# Antibody substitutions against ATP synthase subunit delta

The target is ATP synthase subunit delta from Bacteroidota: MNNGKISTRYARALLYSAKEKHSEDKVYIDICLLNKAFSDFPELKHAISSPTITDEDKMKLLTTAVGKDANAETLLFIKFIIQKKREDYMPFIGLMYERLYHEEKRIVLSTVTTAVEIPKETASAITSYISKLRNATVELRTKTDSSIIGGFILDIEDNRMDASIKGQLSKLYKYAGH

The starting antibody Fv has heavy (HC) and light (LC) variable domains, each numbered sequentially: VH: QVQLKESGPGLVAPSQSLSITCTVSGFSLTDYGINWVRQPPGKGLEWLGMIARGGMTAYNSALKSRLSISKDNSKSQVFLKMNSLHTDDTARYYCAREDGADFSYWGQGTTLTVSS VL: DIQMTQSPASLSASVGETVTITCRASGNLFELLAWYQQKQGKSPQLLVYYAESLADGVPSRFSGSGSGTQYSLKINSLQPEDFGSYYCQHEGFESITFGGGTKLEIK

Modelled complex:
Amino acid sequence: MNNGKISTRYARALLYSAKEKHSEDKVYIDICLLNKAFSDFPELKHAISSPTITDEDKMKLLTTAVGKDANAETLLFIKFIIQKKREDYMPFIGLMYERLYHEEKRIVLSTVTTAVEIPKETASAITSYISKLRNATVELRTKTDSSIIGGFILDIEDNRMDASIKGQLSKLYKYAGH
Amino acid sequence: QVQLKESGPGLVAPSQSLSITCTVSGFSLTDYGINWVRQPPGKGLEWLGMIARGGMTAYNSALKSRLSISKDNSKSQVFLKMNSLHTDDTARYYCAREDGADFSYWGQGTTLTVSS
Amino acid sequence: DIQMTQSPASLSASVGETVTITCRASGNLFELLAWYQQKQGKSPQLLVYYAESLADGVPSRFSGSGSGTQYSLKINSLQPEDFGSYYCQHEGFESITFGGGTKLEIK
């Protein structure tokens, strides 16, 4: 039994339970905040797996990561995971819930990476374009990375379009025989 | 060696209160949660509640108003208390260690008879 | 709350036979299901967890399977020590539920 299979089972159970209570959208917001916290603070996953940190403190850490507006169903699930000593699965459970939620709601996740923050109107135009291209509801995430120099990188689910200046310079370097 | 042993009063009158003690050895109550399960004569298993390694509790919703679970980590003891006993509470009472997945280690159980 | 129905409630079989016990749930368990064996007068013992994983020390003649609302425990080539009662168990977020049990008797 691999850890991904186990984590997916818990994520499916959470989505099912949340849908029965009509809270799956609110749980999704909470889980996205939790996923961001794990990504932004790698030490968080180490802390929640530590045998020297109390269950109460683990609950406080994860509640803080989700924020003060956390839905009751999310808090119930976090408590369950801690009580069952399943903290190690929590990061992947969060990622799987996000994926399952998108599949359930027919949402295409897309990320646009630019060197500088894009205006709201430009983000809306990109969202509309992808929505029309994929005939789907689109969740567009924006990301700023000055190391790409200019242009953009567009990720639509598993597909990447790299139209950055960094990417174009990298291609030129390869064609010059390096 | 992991062991759990239940001890209790054996016979109790209706409307009285029950206290059963689970004494554990071979592991620390700071590392593992303990669950309580009962089995009426000739019938199946019924989960009563649990206490996590950190002290958080959860209870069977049908019995929640009558149950209390507590522990003393230094004495390696977990306590099940049940108020307002009925003859329907006659059963064998087990404590079991939660071991990641489910209940890997069980005590021998102790029989409670609720009778006038 | 999830309700679980085991079938059959009682089963007679001979040593060497293969038997299958089923557990049906009122809702999807997402393979968060365990099987326990209880011999007469003894405590339950874990056989299978996560629907299909054998607990340490459990003979390979035991196997668990299933998904969704329907799960099975299969016992190949029954041995004398396999007679007793079998229970499925689901671990929900708020409570734990056991099936009603299946009594496996020698024929």

All structures and effects described here are computed, and none comes from measurement.

## Step 1. HC Gly54

Arginine in place of HC Gly54, in CDR-H2, is predicted to diminish binding sharply. The glycine only grazes target Asp55, and the variant has no reliable pose. A long cationic side chain may fit poorly near target Lys58. The starting design remains the template, the best design so far, on which each step builds.

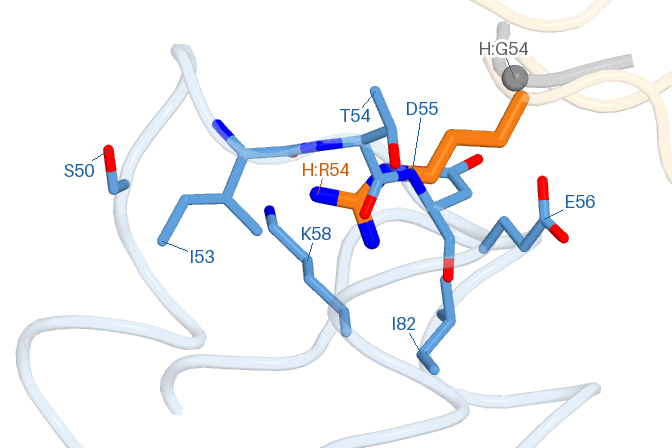
Arginine in place of HC Gly54, overlaid on the earlier pose near target Asp55, Glu56 and Lys58, with the old residue gray, the new orange and the target blue. The close-ups each come from a single predicted structure, whose polar contacts are dashed; the text follows the consensus of the predictions, so the two can differ.

## Step 2. HC Asp31 and Glu98

Serine in place of HC Asp31 (CDR-H1), with glutamine in place of HC Glu98 (CDR-H3), is computed to be unfavorable. Ser31 keeps the backbone hydrogen bond to target Lys85. Gln98 still rests against target Lys84 but cannot form the glutamate's salt bridge. Removing acids beside these lysines is a plausible cost, though neither substitution is isolated. The template stands.

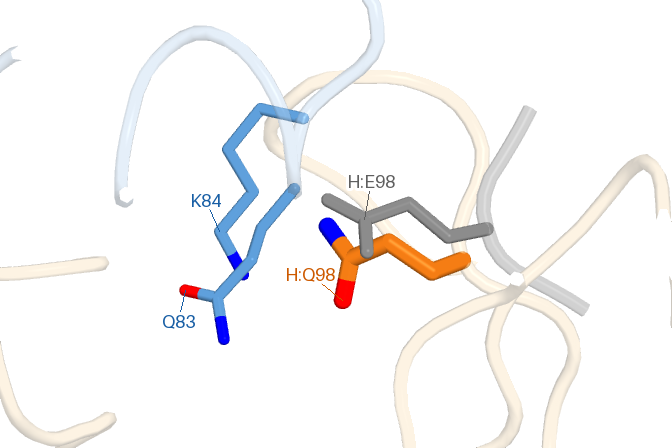
Glutamine in place of HC Glu98, with target Gln83 and Lys84.

## Step 3. LC Phe93 and Ile96

With isoleucine in place of LC Phe93 and aspartate in place of LC Ile96, both in CDR-L3, predicted affinity rises. Ile93 gives up the ring's contacts with target Ala13, Leu14 and Ser17, keeps Phe77 and Phe80, and adds Leu76, so it still covers a hydrophobic patch. Asp96 turns a marginal contact with target Lys84 into a salt bridge. HC Thr57 also gains a backbone hydrogen bond to target Lys79. The credit cannot be divided, and both substitutions enter the template.

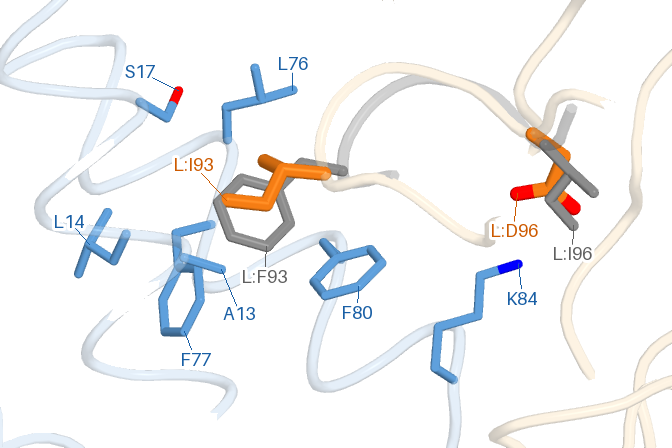
Isoleucine in place of LC Phe93 and aspartate in place of LC Ile96, with target Leu76, Phe77, Phe80 and Lys84.

## Step 4. LC Glu91

Aspartate in place of LC Glu91, in CDR-L3, is strongly disfavored by the calculation. The glutamate lies against target Lys84 and forms a salt bridge with it, whereas the variant cannot be placed with confidence. Aspartate keeps the charge but is one methylene shorter, which may matter in this template's geometry. Glu91 stays.

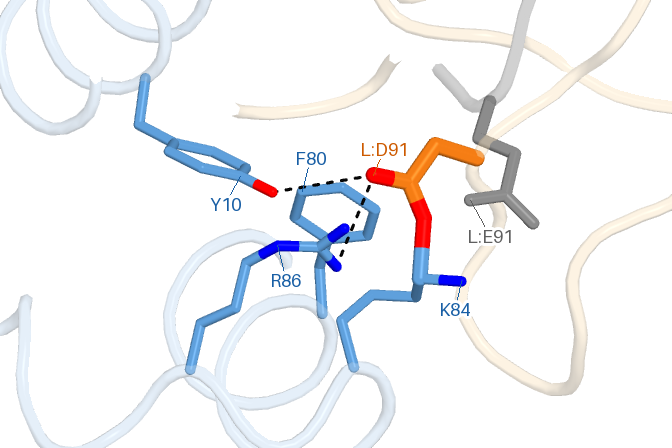
Aspartate in place of LC Glu91, with target Tyr10, Phe80, Lys84 and Arg86.

## Step 5. LC Glu52

Predicted affinity falls steeply with tryptophan in place of LC Glu52, in CDR-L2. The glutamate forms salt bridges with target Lys5 and Arg9, one helical turn apart. A neutral indole cannot replace these, which probably explains why no dependable pose emerges. The substitution is dropped.

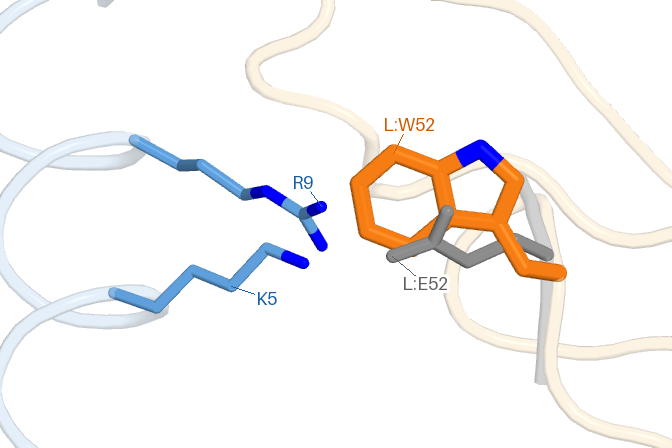
Tryptophan in place of LC Glu52, overlaid on the earlier pose beside target Lys5 and Arg9.

## Step 6. HC Met56 and LC Gly27

Glutamate in place of both HC Met56 (CDR-H2) and LC Gly27 (CDR-L1) is computed to be highly unfavorable. The methionine packs against target Lys79, Ile82 and Gln83, while the glycine only brushes target Tyr16. Exchanging flexible nonpolar packing for a charge may be costly, but the variant's pose is uncertain and either substitution could be responsible. Neither is kept.

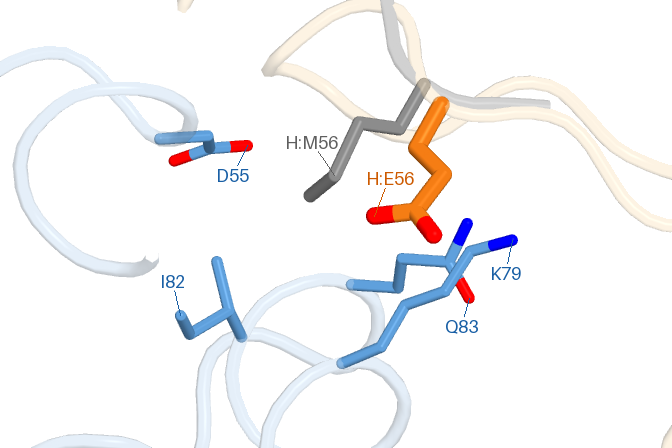
Glutamate in place of HC Met56, overlaid on the earlier pose with target Asp55, Lys79, Ile82 and Gln83.

## Step 7. HC Arg53

Tryptophan in place of HC Arg53, in CDR-H2, is predicted to diminish binding greatly. The arginine packs against target Asp55 and Lys85 and forms salt bridges with Asp55 and Glu87. No credible pose is found for the variant, suggesting that those bridges outweigh repulsion from nearby target Lys58 and Lys85. Arg53 is retained.

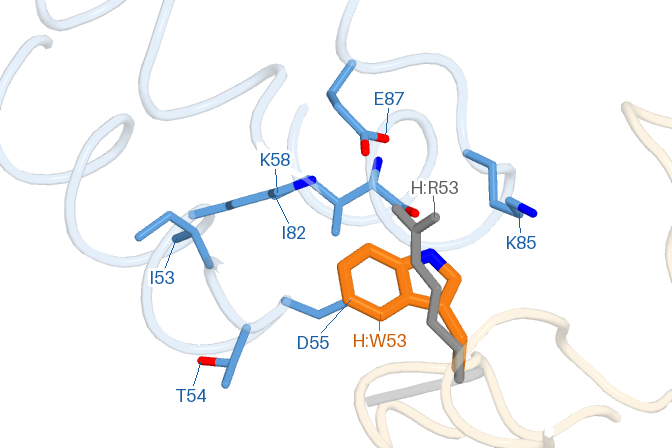
Tryptophan in place of HC Arg53, overlaid on the earlier pose among target Asp55, Lys58, Lys85 and Glu87.

## Step 8. LC Asp96

The calculation disfavors glutamate in place of LC Asp96. Both acids form a salt bridge with target Lys84, and LC Glu91 even gains a hydrogen bond to target Tyr10 and packing against Phe80. The contacts therefore do not explain the result. The template keeps the shorter acid.

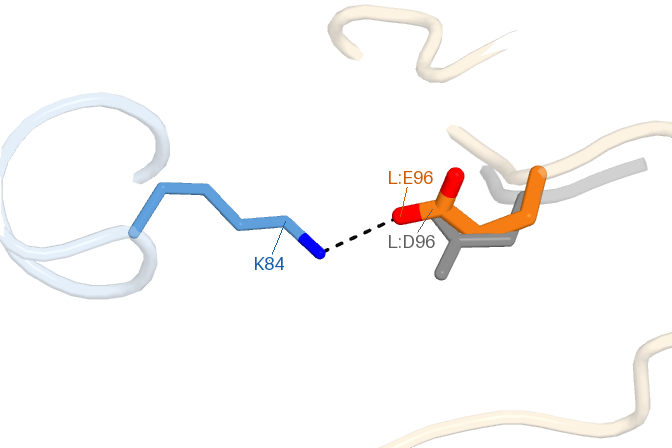
Glutamate in place of LC Asp96, with target Lys84.

## Step 9. HC Ala58

Serine in place of HC Ala58, in CDR-H2, is predicted to boost binding. The alanine scarcely reaches target Gln83, while the serine hydrogen-bonds to it. A hydroxyl adds a partner for the glutamine with little extra bulk, apparently outweighing the lost contact between LC Glu94 and target Leu76. Ser58 joins the template.

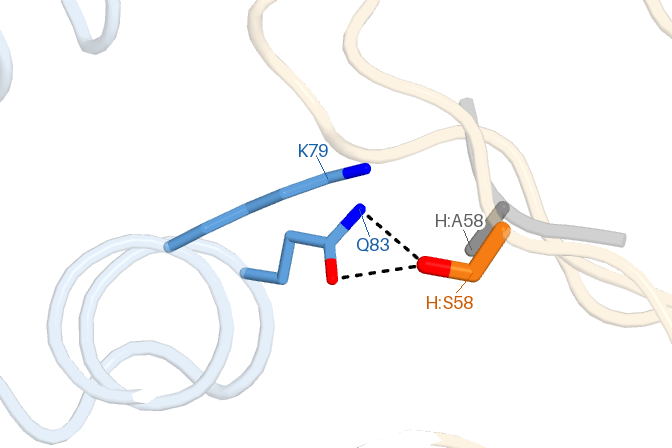
Serine in place of HC Ala58, with target Lys79 and Gln83.

## Step 10. HC Ala101

Serine in place of HC Ala101, in CDR-H3, leaves predicted affinity essentially unchanged. A faint contact with target Arg86 becomes a hydrogen bond, and LC Phe30 gains packing against target Arg9. The new bond may only repay the cost of displacing water from the polar groups. Ala101 remains.

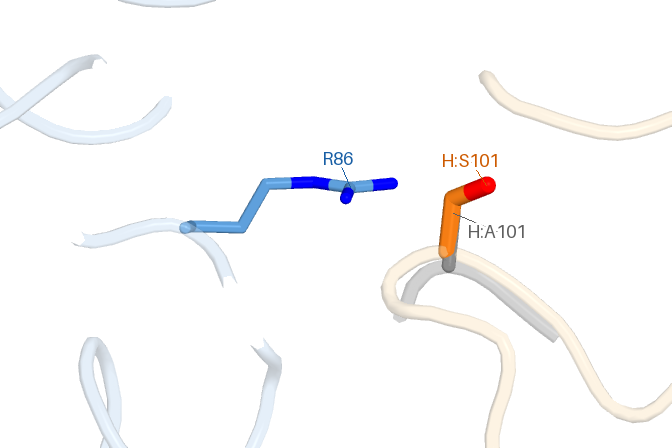
Serine in place of HC Ala101, with target Arg86.

## Step 11. LC Tyr50 and Glu91

With methionine in place of LC Tyr50 (CDR-L2) and asparagine in place of LC Glu91, predicted affinity falls markedly. The tyrosine packs against target Ile6 and Tyr10 and hydrogen-bonds to Tyr10 and Arg86; methionine preserves only the Tyr10 packing. Asn91 loses contact with target Lys84 and merely skims Phe80. Either loss could contribute, and both substitutions are discarded.

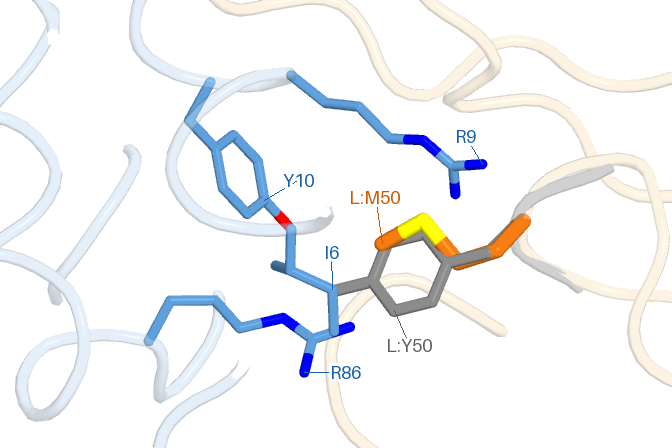
Methionine in place of LC Tyr50, with target Ile6, Arg9, Tyr10 and Arg86.

## Step 12. HC Gly55 and Glu98

Serine in place of HC Gly55 (CDR-H2), together with glutamine in place of HC Glu98, is favored by the calculation. The glycine has no stable target contact, whereas Ser55 hydrogen-bonds to target Glu56 through backbone and side chain. HC Arg53 adds a backbone hydrogen bond to target Asp55. Gln98 again loses the salt bridge to target Lys84, but unlike in step 2, LC Asp96 is present to pair with that lysine, which may soften the loss. Neither substitution is tested alone, and both are carried forward.

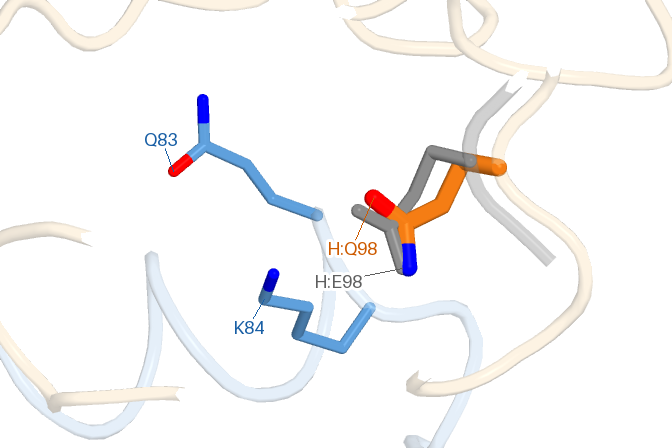
Glutamine in place of HC Glu98, with target Gln83 and Lys84.

## Step 13. HC Ala52

Glycine in place of HC Ala52, in CDR-H2, is computed to be favorable. The alanine packs against target Gln83, while glycine only lightly touches Asp55 and Gln83. HC Met56, however, gains packing against target Glu56 and a backbone hydrogen bond to Gln83, although HC Gly54 loses its backbone bond to Asp55. Removing the methyl group may let the loop settle more snugly. This variant becomes the template.

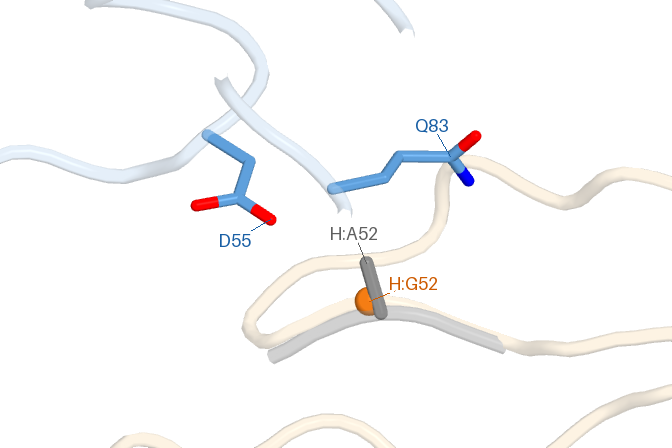
Glycine in place of HC Ala52, with target Asp55 and Gln83.

## Step 14. HC Ala101 and LC Phe30

Leucine in place of HC Ala101, with isoleucine in place of LC Phe30 (CDR-L1), is predicted to diminish binding severely. Leu101 trades a slight contact with target Arg86 for packing against Tyr10, Phe80 and Lys84. Ile30 keeps target Arg12 and Tyr16 but exchanges Ala13 for Arg9. LC Tyr50 stops packing against target Tyr10, so crowding by the leucine is a possible cause, as is loss of the Phe30 ring. The template is unchanged.

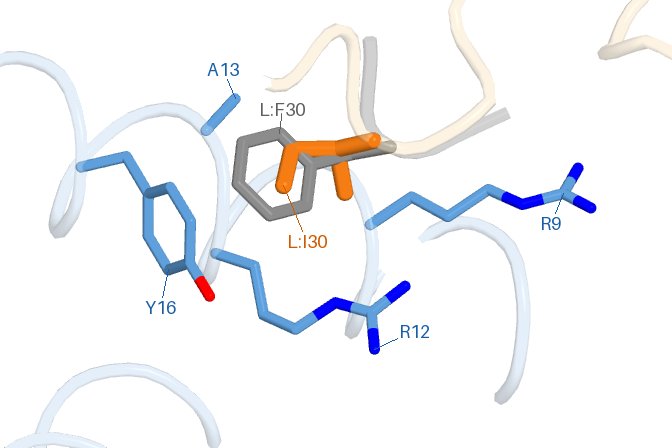
Isoleucine in place of LC Phe30, with target Arg9, Arg12, Ala13 and Tyr16.

## Step 15. LC Glu91

Aspartate in place of LC Glu91, now on the updated template, is computed to be roughly neutral. Here the glutamate only grazes target Tyr10, Phe80 and Lys84, while aspartate packs against Phe80 and Lys84 and forms a salt bridge with the latter. The contrast with step 4 suggests that the intervening HC substitutions change what this position tolerates. Glu91 stays.

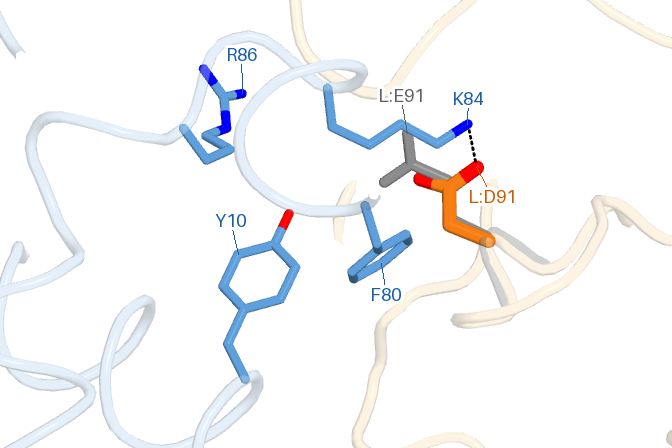
Aspartate in place of LC Glu91, with target Tyr10, Phe80, Lys84 and Arg86.

## Step 16. HC Gly52 and Asp102

The calculation heavily disfavors glutamate in place of HC Gly52 combined with glutamine in place of HC Asp102 (CDR-H3). The glycine sits near target Asp55 and Gln83, the aspartate has no persistent target contact, and the variant's placement is unreliable. A larger, acidic residue beside target Asp55 could crowd and repel it, consistent with step 13, though an effect of Gln102 cannot be excluded. Neither is adopted.

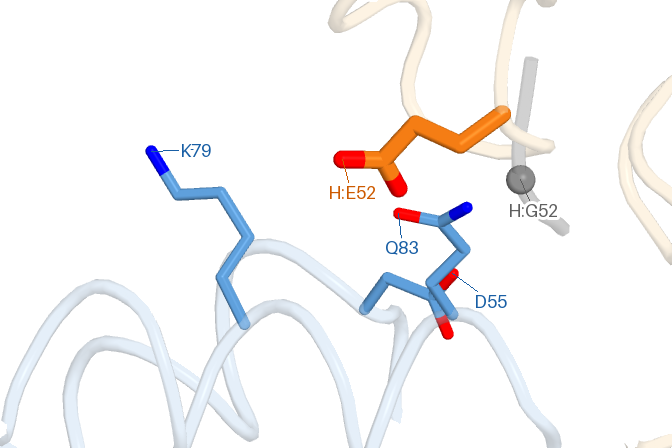
Glutamate in place of HC Gly52, with target Asp55, Lys79 and Gln83.

## Step 17. LC Leu32 and Tyr50

Predicted affinity falls with phenylalanine in place of LC Leu32 (CDR-L1) and glutamate in place of LC Tyr50. Phe32 keeps the packing against target Tyr10 and adds Arg9. Glu50 forms a salt bridge with target Arg86 but gives up the tyrosine's contacts with Ile6 and Tyr10, and LC Glu52 loses its bridge to Arg9. The new ion pair seems insufficient compensation, although the substitutions are not separated. The template stands.

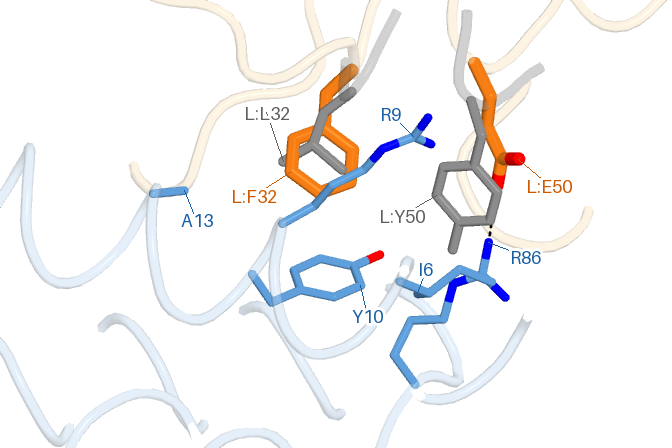
Glutamate in place of LC Tyr50 and phenylalanine in place of LC Leu32, with target Ile6, Arg9, Tyr10 and Arg86.

## The resulting design

The best design is the template from step 13: VH: QVQLKESGPGLVAPSQSLSITCTVSGFSLTDYGINWVRQPPGKGLEWLGMIGRGSMTSYNSALKSRLSISKDNSKSQVFLKMNSLHTDDTARYYCARQDGADFSYWGQGTTLTVSS VL: DIQMTQSPASLSASVGETVTITCRASGNLFELLAWYQQKQGKSPQLLVYYAESLADGVPSRFSGSGSGTQYSLKINSLQPEDFGSYYCQHEGIESDTFGGGTKLEIK

It carries HC Gly52, Ser55, Ser58 and Gln98, and LC Ile93 and Asp96. Its modelled interface is confident, and it is predicted to bind far better than the start.

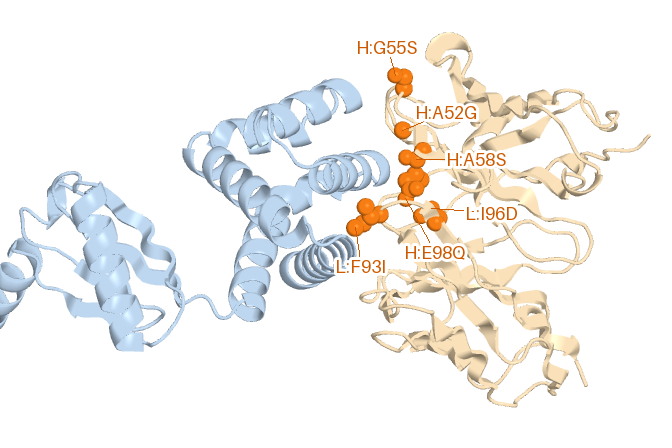
The final complex, with the target pale blue, the binder pale orange and side chains that differ from the start as orange spheres.

## What the target wants

The predictions favor acids facing the target's basic helical residues: LC Glu52 at Lys5 and Arg9, and LC Asp96, rather than glutamate, at Lys84. Target Asp55 and Glu87 call for the opposite charge, supplied by HC Arg53.

Nonpolar packing comes from LC Ile93 on target Leu76, Phe77 and Phe80, from LC Phe30 on Ala13 and Tyr16, and from HC Met56 near Met59 and Lys79. LC Tyr50 combines a ring against target Ile6 and Tyr10 with hydrogen bonding to Tyr10 and Arg86. In CDR-H2, the favored designs have small residues: glycine at 52 and serines at 55 and 58, bonding to target Glu56 and Gln83 respectively.

The calculations argue against trading the salt bridges of HC Arg53 or LC Glu52 for aromatic bulk, and against arginine at HC 54. With less certainty, since these changes come paired with others, they discourage replacing LC Tyr50 or Phe30, charging HC 52 or 56, and putting leucine at HC 101. An added contact does not ensure a predicted gain, and substitutions around target Lys84 need judging in their own template.